Editing a nanobody against a Kribbella VOC family protein

The target, a VOC family protein from Kribbella: MEDPSKTTPRAASEDLGMGRIVHVEIVAEDHDRAAKFYREVFAWEVTPAPVPDGYLLAATGPGEGIDGAIMSSRYQSQPTIAWIEVDDLQATLEGARAAGGTPIGEIQDLPGVGRLSYLRDTEGVLVGLRQA

The starting nanobody binder, numbered sequentially along its chain: QVQLQESGGGLVQAGGSLRLSCAGSGRIDDDYTMAWFRQAPGKEREFVSSINWGDGRTVYRDSVKGRFTIARDNAANAVYLQMNSLKPEDTAVYYCAAFIGPYLPYYWGQGTQVTVSS

Backbone model:
């Protein structure tokens, strides 16, 4: 699956806590109405995920950038959730705790997707983490 | 780790009311959403209502708006569903659930049967 964990020598491939935003969820009171807006204004291709209900995958365009989702507020009330992909989820959560953040919930293993978790950063913002 | 147990189901005539309770054990973080789902025989489980544990925001399935009210009591570690003006189509097993996001199975109760007779 991943990682090469290990990179040494450190000067050549230092990977201390690197992580990229790979997915963004937009939470909406009416996710279908929101989908219409993003299709019309930005030409996003927005389609239902096979599961769960009320979760719409958003392909935001070709090329560089990231894709996301538009989802029902039935699942979460924070308006936007960024998802960061990391090499070592457990180590990242331990580091986040040491840095003043708060891991939220448990690590969940979703076959075919990876391991997922949430944390609240020092400002109280909920962030998703994924280890593929 | 959260464990959830529903209670309050039963048999009621159309137009009647029931109040479901969901008792949680274990800590529920403010970012969790607590929800009720229901499943009628031969049908898929469907969303009924949810409430965010921290901020109390609620969402309702359209067919229950104005008839059902979800509430939380953080001190009692519990969620409630007040069901008024019940209709035969509300007959189902009702499940309490807790989740932070939509993708993962989280915590589910065992369900409580609600039967609405015409």
């Amino acid at each position: 699956m991943e990682d090469p964990s290990k990179t040494t020598p450190r000067a050549a491939s230092e990977d201390l806590g690197m992580g990229r935003i790979v997915h963004v969820e937009i939470v909406a009171e009416d996710h279908d109405r929101a989908a219409k807006f993003y299709r019309e204004v930005f030409a996003w291709e927005v389609t239902p995920a096979p599961v769960p209900d009320g979760y719409l995958l958003a392909a935001t365009g070709p090329g560089e950038g990231i894709d996301g989702a538009i989802m029902s507020s039935r699942y979460q009330s924070q308006p936007t959730i960024a998802w960061i992909e990391v090499d070592d989820l457990q180590a990242t959560l331990e580091g986040a705790r040491a840095a003043g953040g708060t891991p939220i919930g448990e690590i969940q293993d979703l076959p075919g997707v990876g391991r997922l978790s949430y944390l609240r950063d020092t400002e109280g913002v909920l962030v998703g983490l994924r280890q593929a | 780790q959260v464990q959830l147990q529903e209670s309050g189901g039963g048999l009621v005539q159309a137009g009647g009311s029931l109040r479901l309770s969901c008792a949680g054990s274990g800590r529920i973080d403010d970012d969790y959403t607590m929800a009720w789902f229901r499943q009628a025989p031969g049908k898929e489980r469907e969303f009924v209502s949810s409430i965010n544990w921290g901020d109390g925001r609620t969402v309702y399935r359209d067919s229950v708006k104005g008839r059902f009210t979800i509430a939380r009591d953080n001190a009692a570690n519990a969620v409630y569903l007040q069901m008024n003006s019940l209709k035969p189509e509300d007959t189902a097993v009702y499940y309490c659930a807790a989740f932070i996001g939509p993708y993962l199975p989280y915590y589910w109760g065992q369900g409580t049967q609600v039967t609405v007779s015409s």

Every structure and every effect on binding described here came from computation, and none was measured in an experiment.

Candidate 1 carried p.Ile100Trp + p.Leu104Thr in CDR3, and with these edits the complex was predicted to form less readily. Tryptophan kept the backbone hydrogen bond to target Gln76 and the packing against target Ile104 and Tyr118, and also reached target Gly105. The shorter, more polar threonine gave up leucine's contact with target Leu110. Lost hydrophobic contact or an oversized ring could have been responsible. The starting design remained the incumbent, the best design so far.

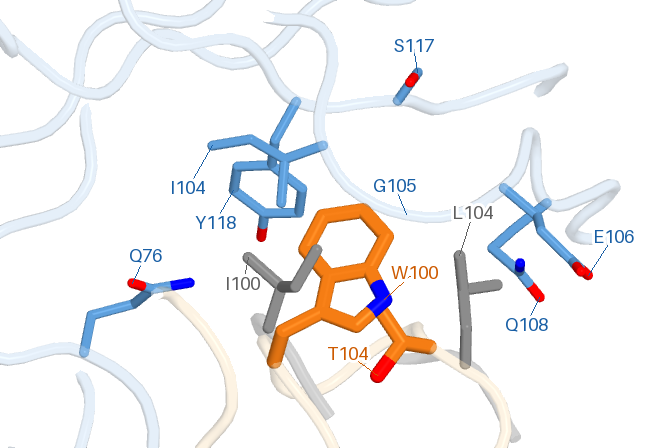
The edits p.Ile100Trp + p.Leu104Thr near target Gln76, Ile104, Gln108 and Tyr118, with old side chains gray, new ones orange and target residues blue. Dashes in these pictures mark polar contacts in a single prediction; the text goes by what most predictions agree on, which may be fewer bonds.

For candidate 2, p.Tyr32His + p.Tyr107Leu, the computed binding verdict was strongly unfavorable. Binder Tyr32 in CDR1 had only grazed target Gly105 and Glu106, and binder Tyr107 in CDR3 had only grazed that glutamate, yet the variant could not be placed reliably on the target. Such faint contacts did not explain so large a loss.

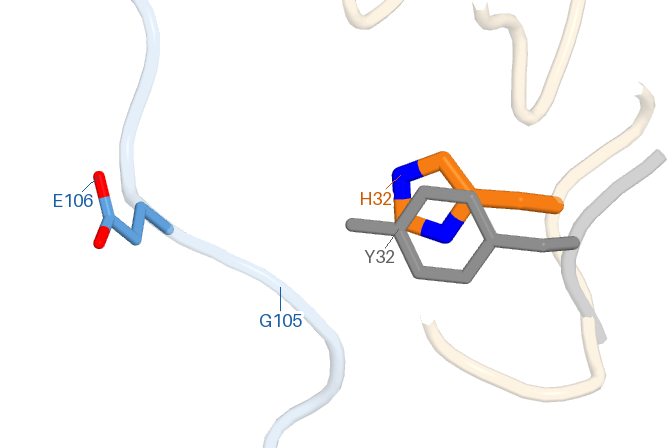
The edit p.Tyr32His beside target Gly105 and Glu106.

Following p.Ser50Glu + p.Phe99Ile in candidate 3, the modelled complex was far less stable, and its arrangement was uncertain. Binder Ser50 in CDR2 had hydrogen-bonded to the backbone of target Arg74, while binder Phe99 in CDR3 had rested against target Tyr75. Glutamate may have been too long to replace a small hydroxyl side chain, and isoleucine offered no aromatic face to the tyrosine.

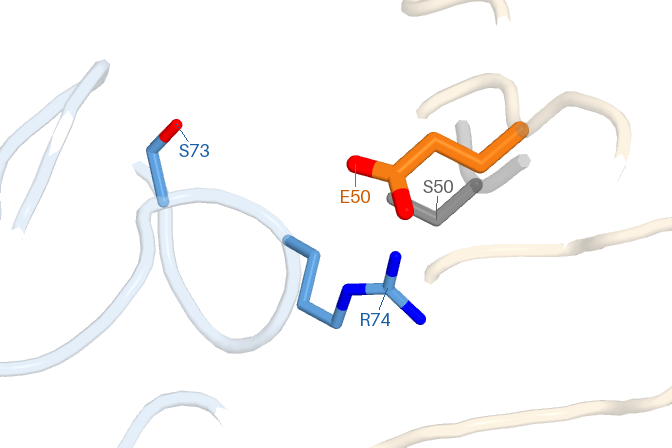
The edit p.Ser50Glu beside target Ser73 and Arg74.

When the binder underwent p.Gly101Trp + p.Tyr107Lys in candidate 4, its complex was expected to form far less readily. No dependable binding geometry emerged. In CDR3, Gly101 had lain lightly against target Tyr75 and Tyr118, where tryptophan may have lacked room or restricted the loop's turn. Any attraction between the new lysine and target Glu106 did not rescue the pair.

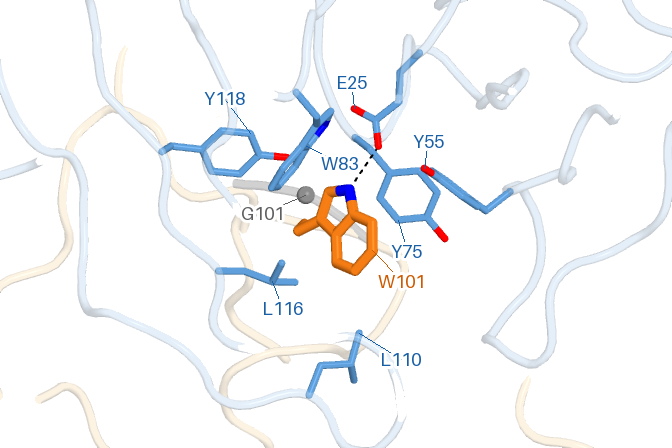
The edit p.Gly101Trp among target Tyr55, Tyr75, Trp83 and Tyr118.

Looking at candidate 5, p.Asp31Asn in CDR1, the predicted binding verdict was favorable. The amide traded a salt bridge with target Arg120 for a hydrogen bond, kept the backbone bond to target Gln76 and the contact with target Leu126, and added packing against target Ile104. Elsewhere, binder Asn52 and Tyr103 gained hydrogen bonds to target Gln76 and the target Val51 backbone, respectively, although some CDR3 packing was lost. A neutral side chain was plausibly easier to bury beside these hydrophobic residues than a carboxylate. This candidate became the incumbent.

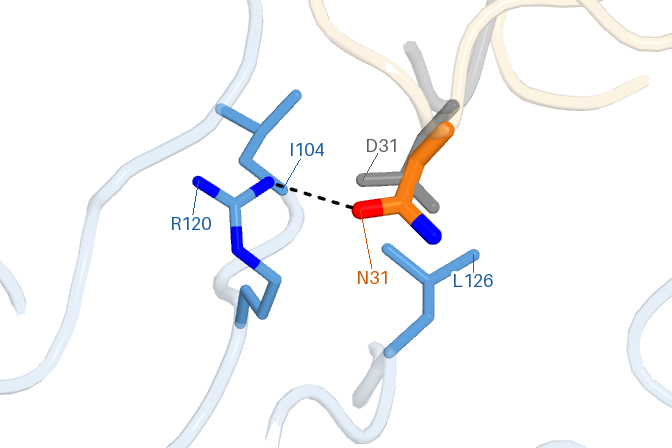
The edit p.Asp31Asn with target Ile104, Arg120 and Leu126.

After p.Asp29Gln + p.Tyr106Val in candidate 6, the complex was computed to be far less stable, with no trustworthy placement of the binder. In the incumbent, CDR1 Asp29 had touched target Ile104 and formed a salt bridge with target Arg120, which neutral glutamine could not reproduce. CDR3 Tyr106 had merely brushed target Tyr75, though its ring may have supported the loop.

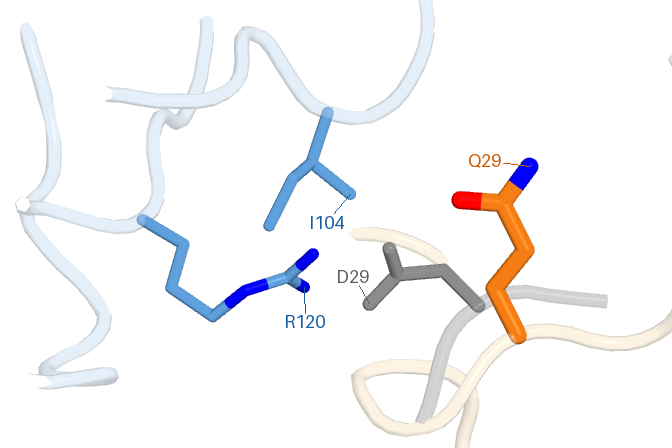
The edit p.Asp29Gln, laid onto the earlier design's pose, near target Ile104 and Arg120.

With p.Phe99Ala + p.Tyr103Leu in CDR3, candidate 7 was predicted to form its complex less readily. Alanine lost the contact that phenylalanine had made with target Tyr75. Leucine still met target Tyr55 and reached target Trp83, but gave up the tyrosine's hydrogen bond to the target Val51 backbone and its packing against target Pro52 and Leu110. Removing either aromatic ring could have caused the decline.

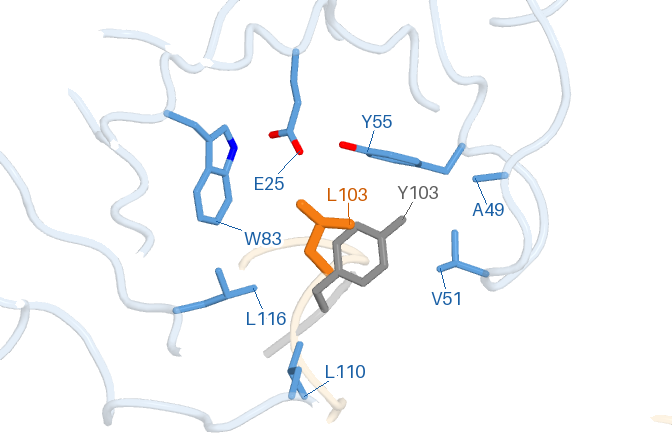
The edit p.Tyr103Leu among target Val51, Tyr55, Trp83 and Leu110.

For candidate 8, p.Thr33Val + p.Asn52His, the modelled binding verdict was favorable. In CDR1, valine lacked the hydroxyl that had bonded to the backbone of target Tyr75 and made only glancing contact. In CDR2, histidine kept the hydrogen bond to target Gln76 and lay against target Ser77 without bonding to it any longer. Meanwhile binder Tyr103 left target Val51 and Pro52, bonded to target Glu25 and Tyr55, and met target Trp83. The benefit may therefore have been indirect, and neither edit could be credited alone. Both were carried forward.

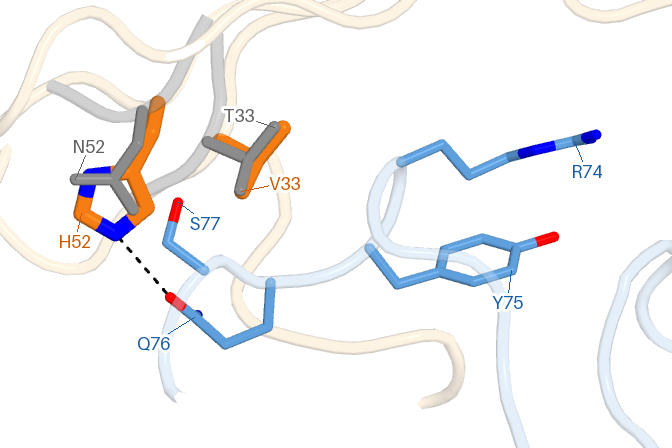
The edits p.Thr33Val + p.Asn52His along target Arg74, Tyr75, Gln76 and Ser77.

Following p.Tyr32Arg + p.Ser50Asp in candidate 9, the predicted complex was far less stable and had no well-defined geometry. In the incumbent, binder Tyr32 had only skimmed target Gly105, as had binder Ser50 target Arg74. Aspartate near arginine might look attractive, but serine's earlier bond had been to the backbone, and a carboxylate there may have been buried without a charged partner. Replacing the tyrosine could equally have done the damage.

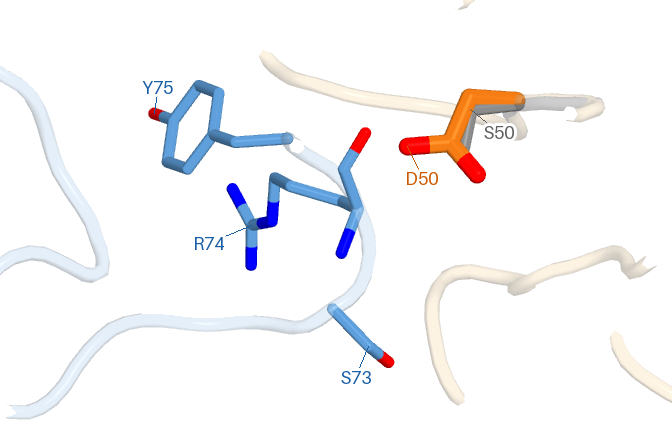
The edit p.Ser50Asp, laid onto the earlier design's pose, near target Ser73, Arg74 and Tyr75.

When the binder underwent p.Asp29Val + p.Ile100Leu in candidate 10, its complex was expected to form less readily. Valine still touched target Ile104 but could not pair with target Arg120. Leucine preserved the backbone bond to target Gln76 and most of isoleucine's packing, but missed target Leu126. Binder Tyr103 also lost target Glu25 and Trp83. Both the missing charge and the altered branching were plausible costs.

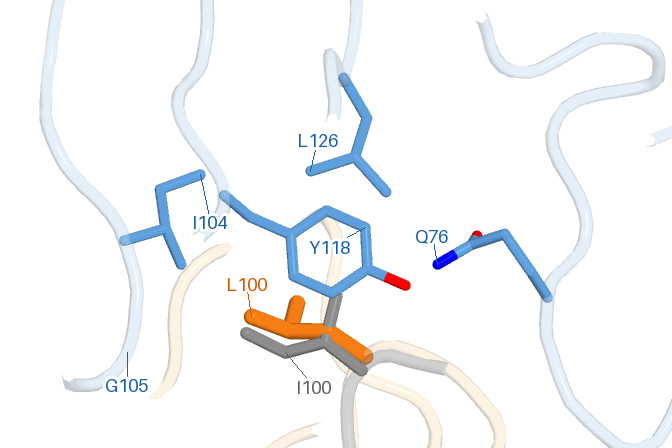
The edit p.Ile100Leu with target Gln76, Ile104, Tyr118 and Leu126.

Looking at candidate 11, p.Pro102Leu + p.Tyr107Arg in CDR3, the computed binding verdict was strongly unfavorable. Proline had nestled among target Pro52, Tyr55, Met71 and Tyr75, and leucine kept all but the methionine. Arginine replaced tyrosine's hydrogen bond and packing at target Glu106 with a salt bridge. Binder Tyr103 lost its bonds to target Glu25 and Tyr55, suggesting a disturbed loop for which the new charge pair did not compensate.

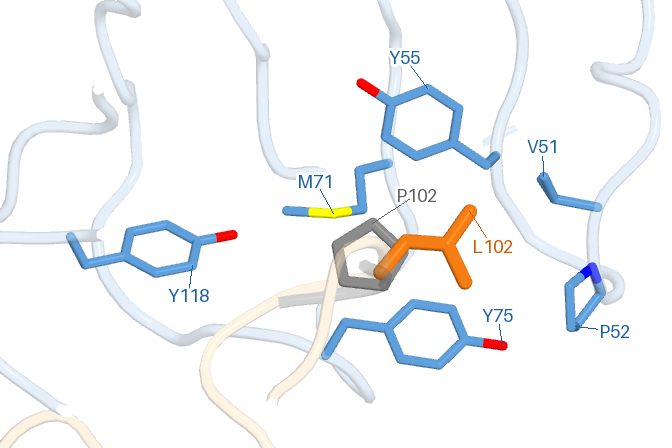
The edit p.Pro102Leu among target Pro52, Tyr55, Met71 and Tyr75.

After p.Asp29Leu + p.Ser50Arg in candidate 12, the modelled complex was far less stable, and the binder could not be positioned with confidence. Leucine removed the charge that had paired with target Arg120, while arginine put a long, positive side chain near target Arg74. Since acidic replacements of binder Ser50 had also accompanied large losses, limited room or poor tolerance of any charge fitted better than repulsion alone.

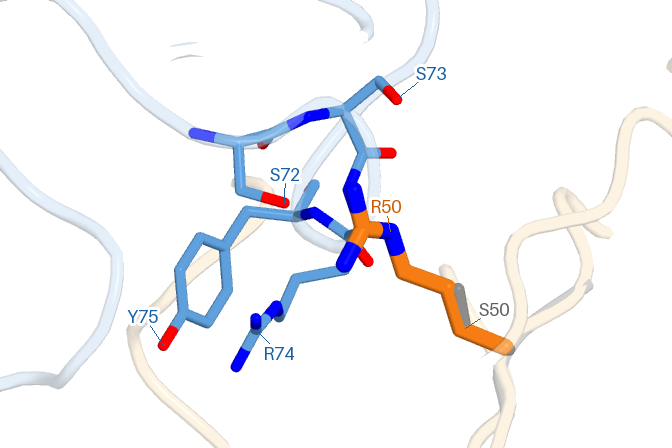
The edit p.Ser50Arg, laid onto the earlier design's pose, near target Ser73, Arg74 and Tyr75.

With p.Pro102Ala + p.Tyr103Val in CDR3, candidate 13 was predicted to form its complex more readily. Alanine retained target Pro52, Tyr55 and Tyr75 but not Met71. Valine retained packing against target Tyr55 and Trp83, while shedding the tyrosine's hydrogen bonds and its contacts with target Leu110 and Leu116. Binder Gln1, in the framework, gained contact with target Glu106. These mostly reduced contacts did not explain the gain, although smaller side chains may have let the loop settle more comfortably. This candidate became the incumbent.

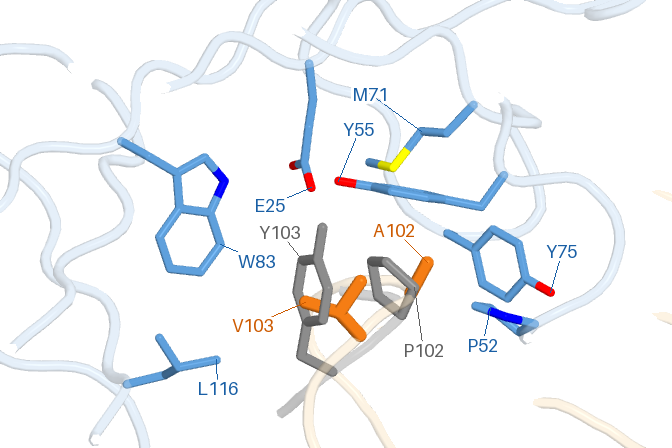
The edits p.Pro102Ala + p.Tyr103Val among target Pro52, Tyr55, Met71, Tyr75 and Trp83.

For candidate 14, p.Asn31Asp + p.Val33Thr, which restored two starting CDR1 residues, the predicted binding verdict was strongly unfavorable. The salt bridge to target Arg120 and the hydrogen bond to the target Tyr75 backbone both returned. However, binder residue 31 lost target Ile104, and binder Ala102, Leu104 and Pro105 lost target Pro52, Tyr118 and Gln108, respectively. The polar bonds apparently did not repay the lost packing. This agreed with candidate 5, but left threonine's share unresolved.

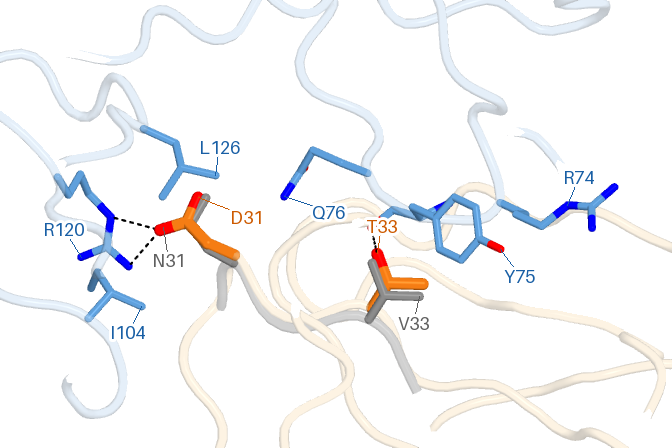
The edits p.Asn31Asp + p.Val33Thr with target Tyr75, Gln76, Ile104, Arg120 and Leu126.

Following p.Tyr32Ser + p.Arg57His in candidate 15, the computed complex was far less stable. Serine lost the tyrosine's light touch on target Ile104 and Gly105, while CDR2 residue 57 stayed peripheral, brushing target Ser73 instead of Ser77. Binder Asn31 lost its backbone bond to target Gln76 and its packing against target Ile104. This suggested that binder Tyr32 had helped hold CDR1 in shape, which would also fit the losses seen with histidine and arginine there.

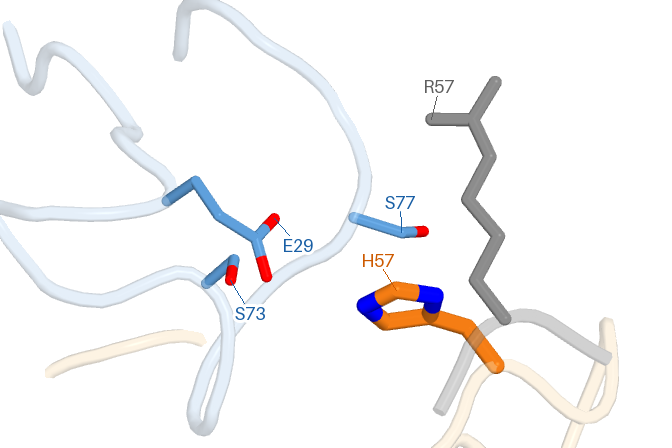
The edit p.Arg57His near target Glu29, Ser73 and Ser77.

The best design overall was candidate 13, which carried p.Asp31Asn + p.Thr33Val + p.Asn52His + p.Pro102Ala + p.Tyr103Val. It was predicted to bind far better than the start, with a confidently modelled interface.

Its sequence: QVQLQESGGGLVQAGGSLRLSCAGSGRIDDNYVMAWFRQAPGKEREFVSSIHWGDGRTVYRDSVKGRFTIARDNAANAVYLQMNSLKPEDTAVYYCAAFIGAVLPYYWGQGTQVTVSS

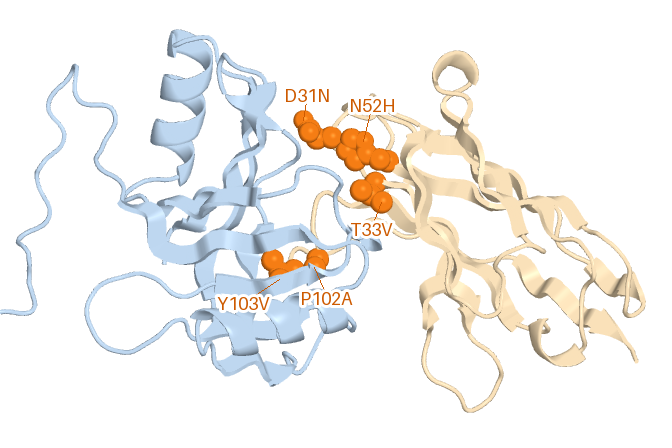
The whole final complex, with the target pale blue, the binder pale orange and side chains that differ from the start as orange spheres.

Taken together, the predictions favored a binder that held the target's Ser73 to Ser77 stretch and covered the nearby hydrophobic surfaces. Along that stretch, binder Phe47, Val59 and aromatic Phe99 supplied packing, while small Ser50, His52 and Asp55 supplied hydrogen bonds, with His52 favored in company with Val33. Around target Ile104, Arg120 and Leu126, the preferred binder residues were acidic Asp29, neutral Asn31 and beta-branched Ile100, the latter two also bonding through backbone to target Gln76. Against target Tyr55 and its neighbors, the compact binder pair Ala102 and Val103 did best, with hydrophobic Leu104 covering target Leu116 and Tyr118.

The predictions disfavored designs with a charge at binder position 50, aspartate at 31, tryptophan at 100 or 101, or leucine at 102, as well as those replacing binder Asp29, Tyr32, Phe99 or Tyr107. Only the preference for Asn31 was isolated by a single edit, so the other preferences remained inferences from contacts and paired changes.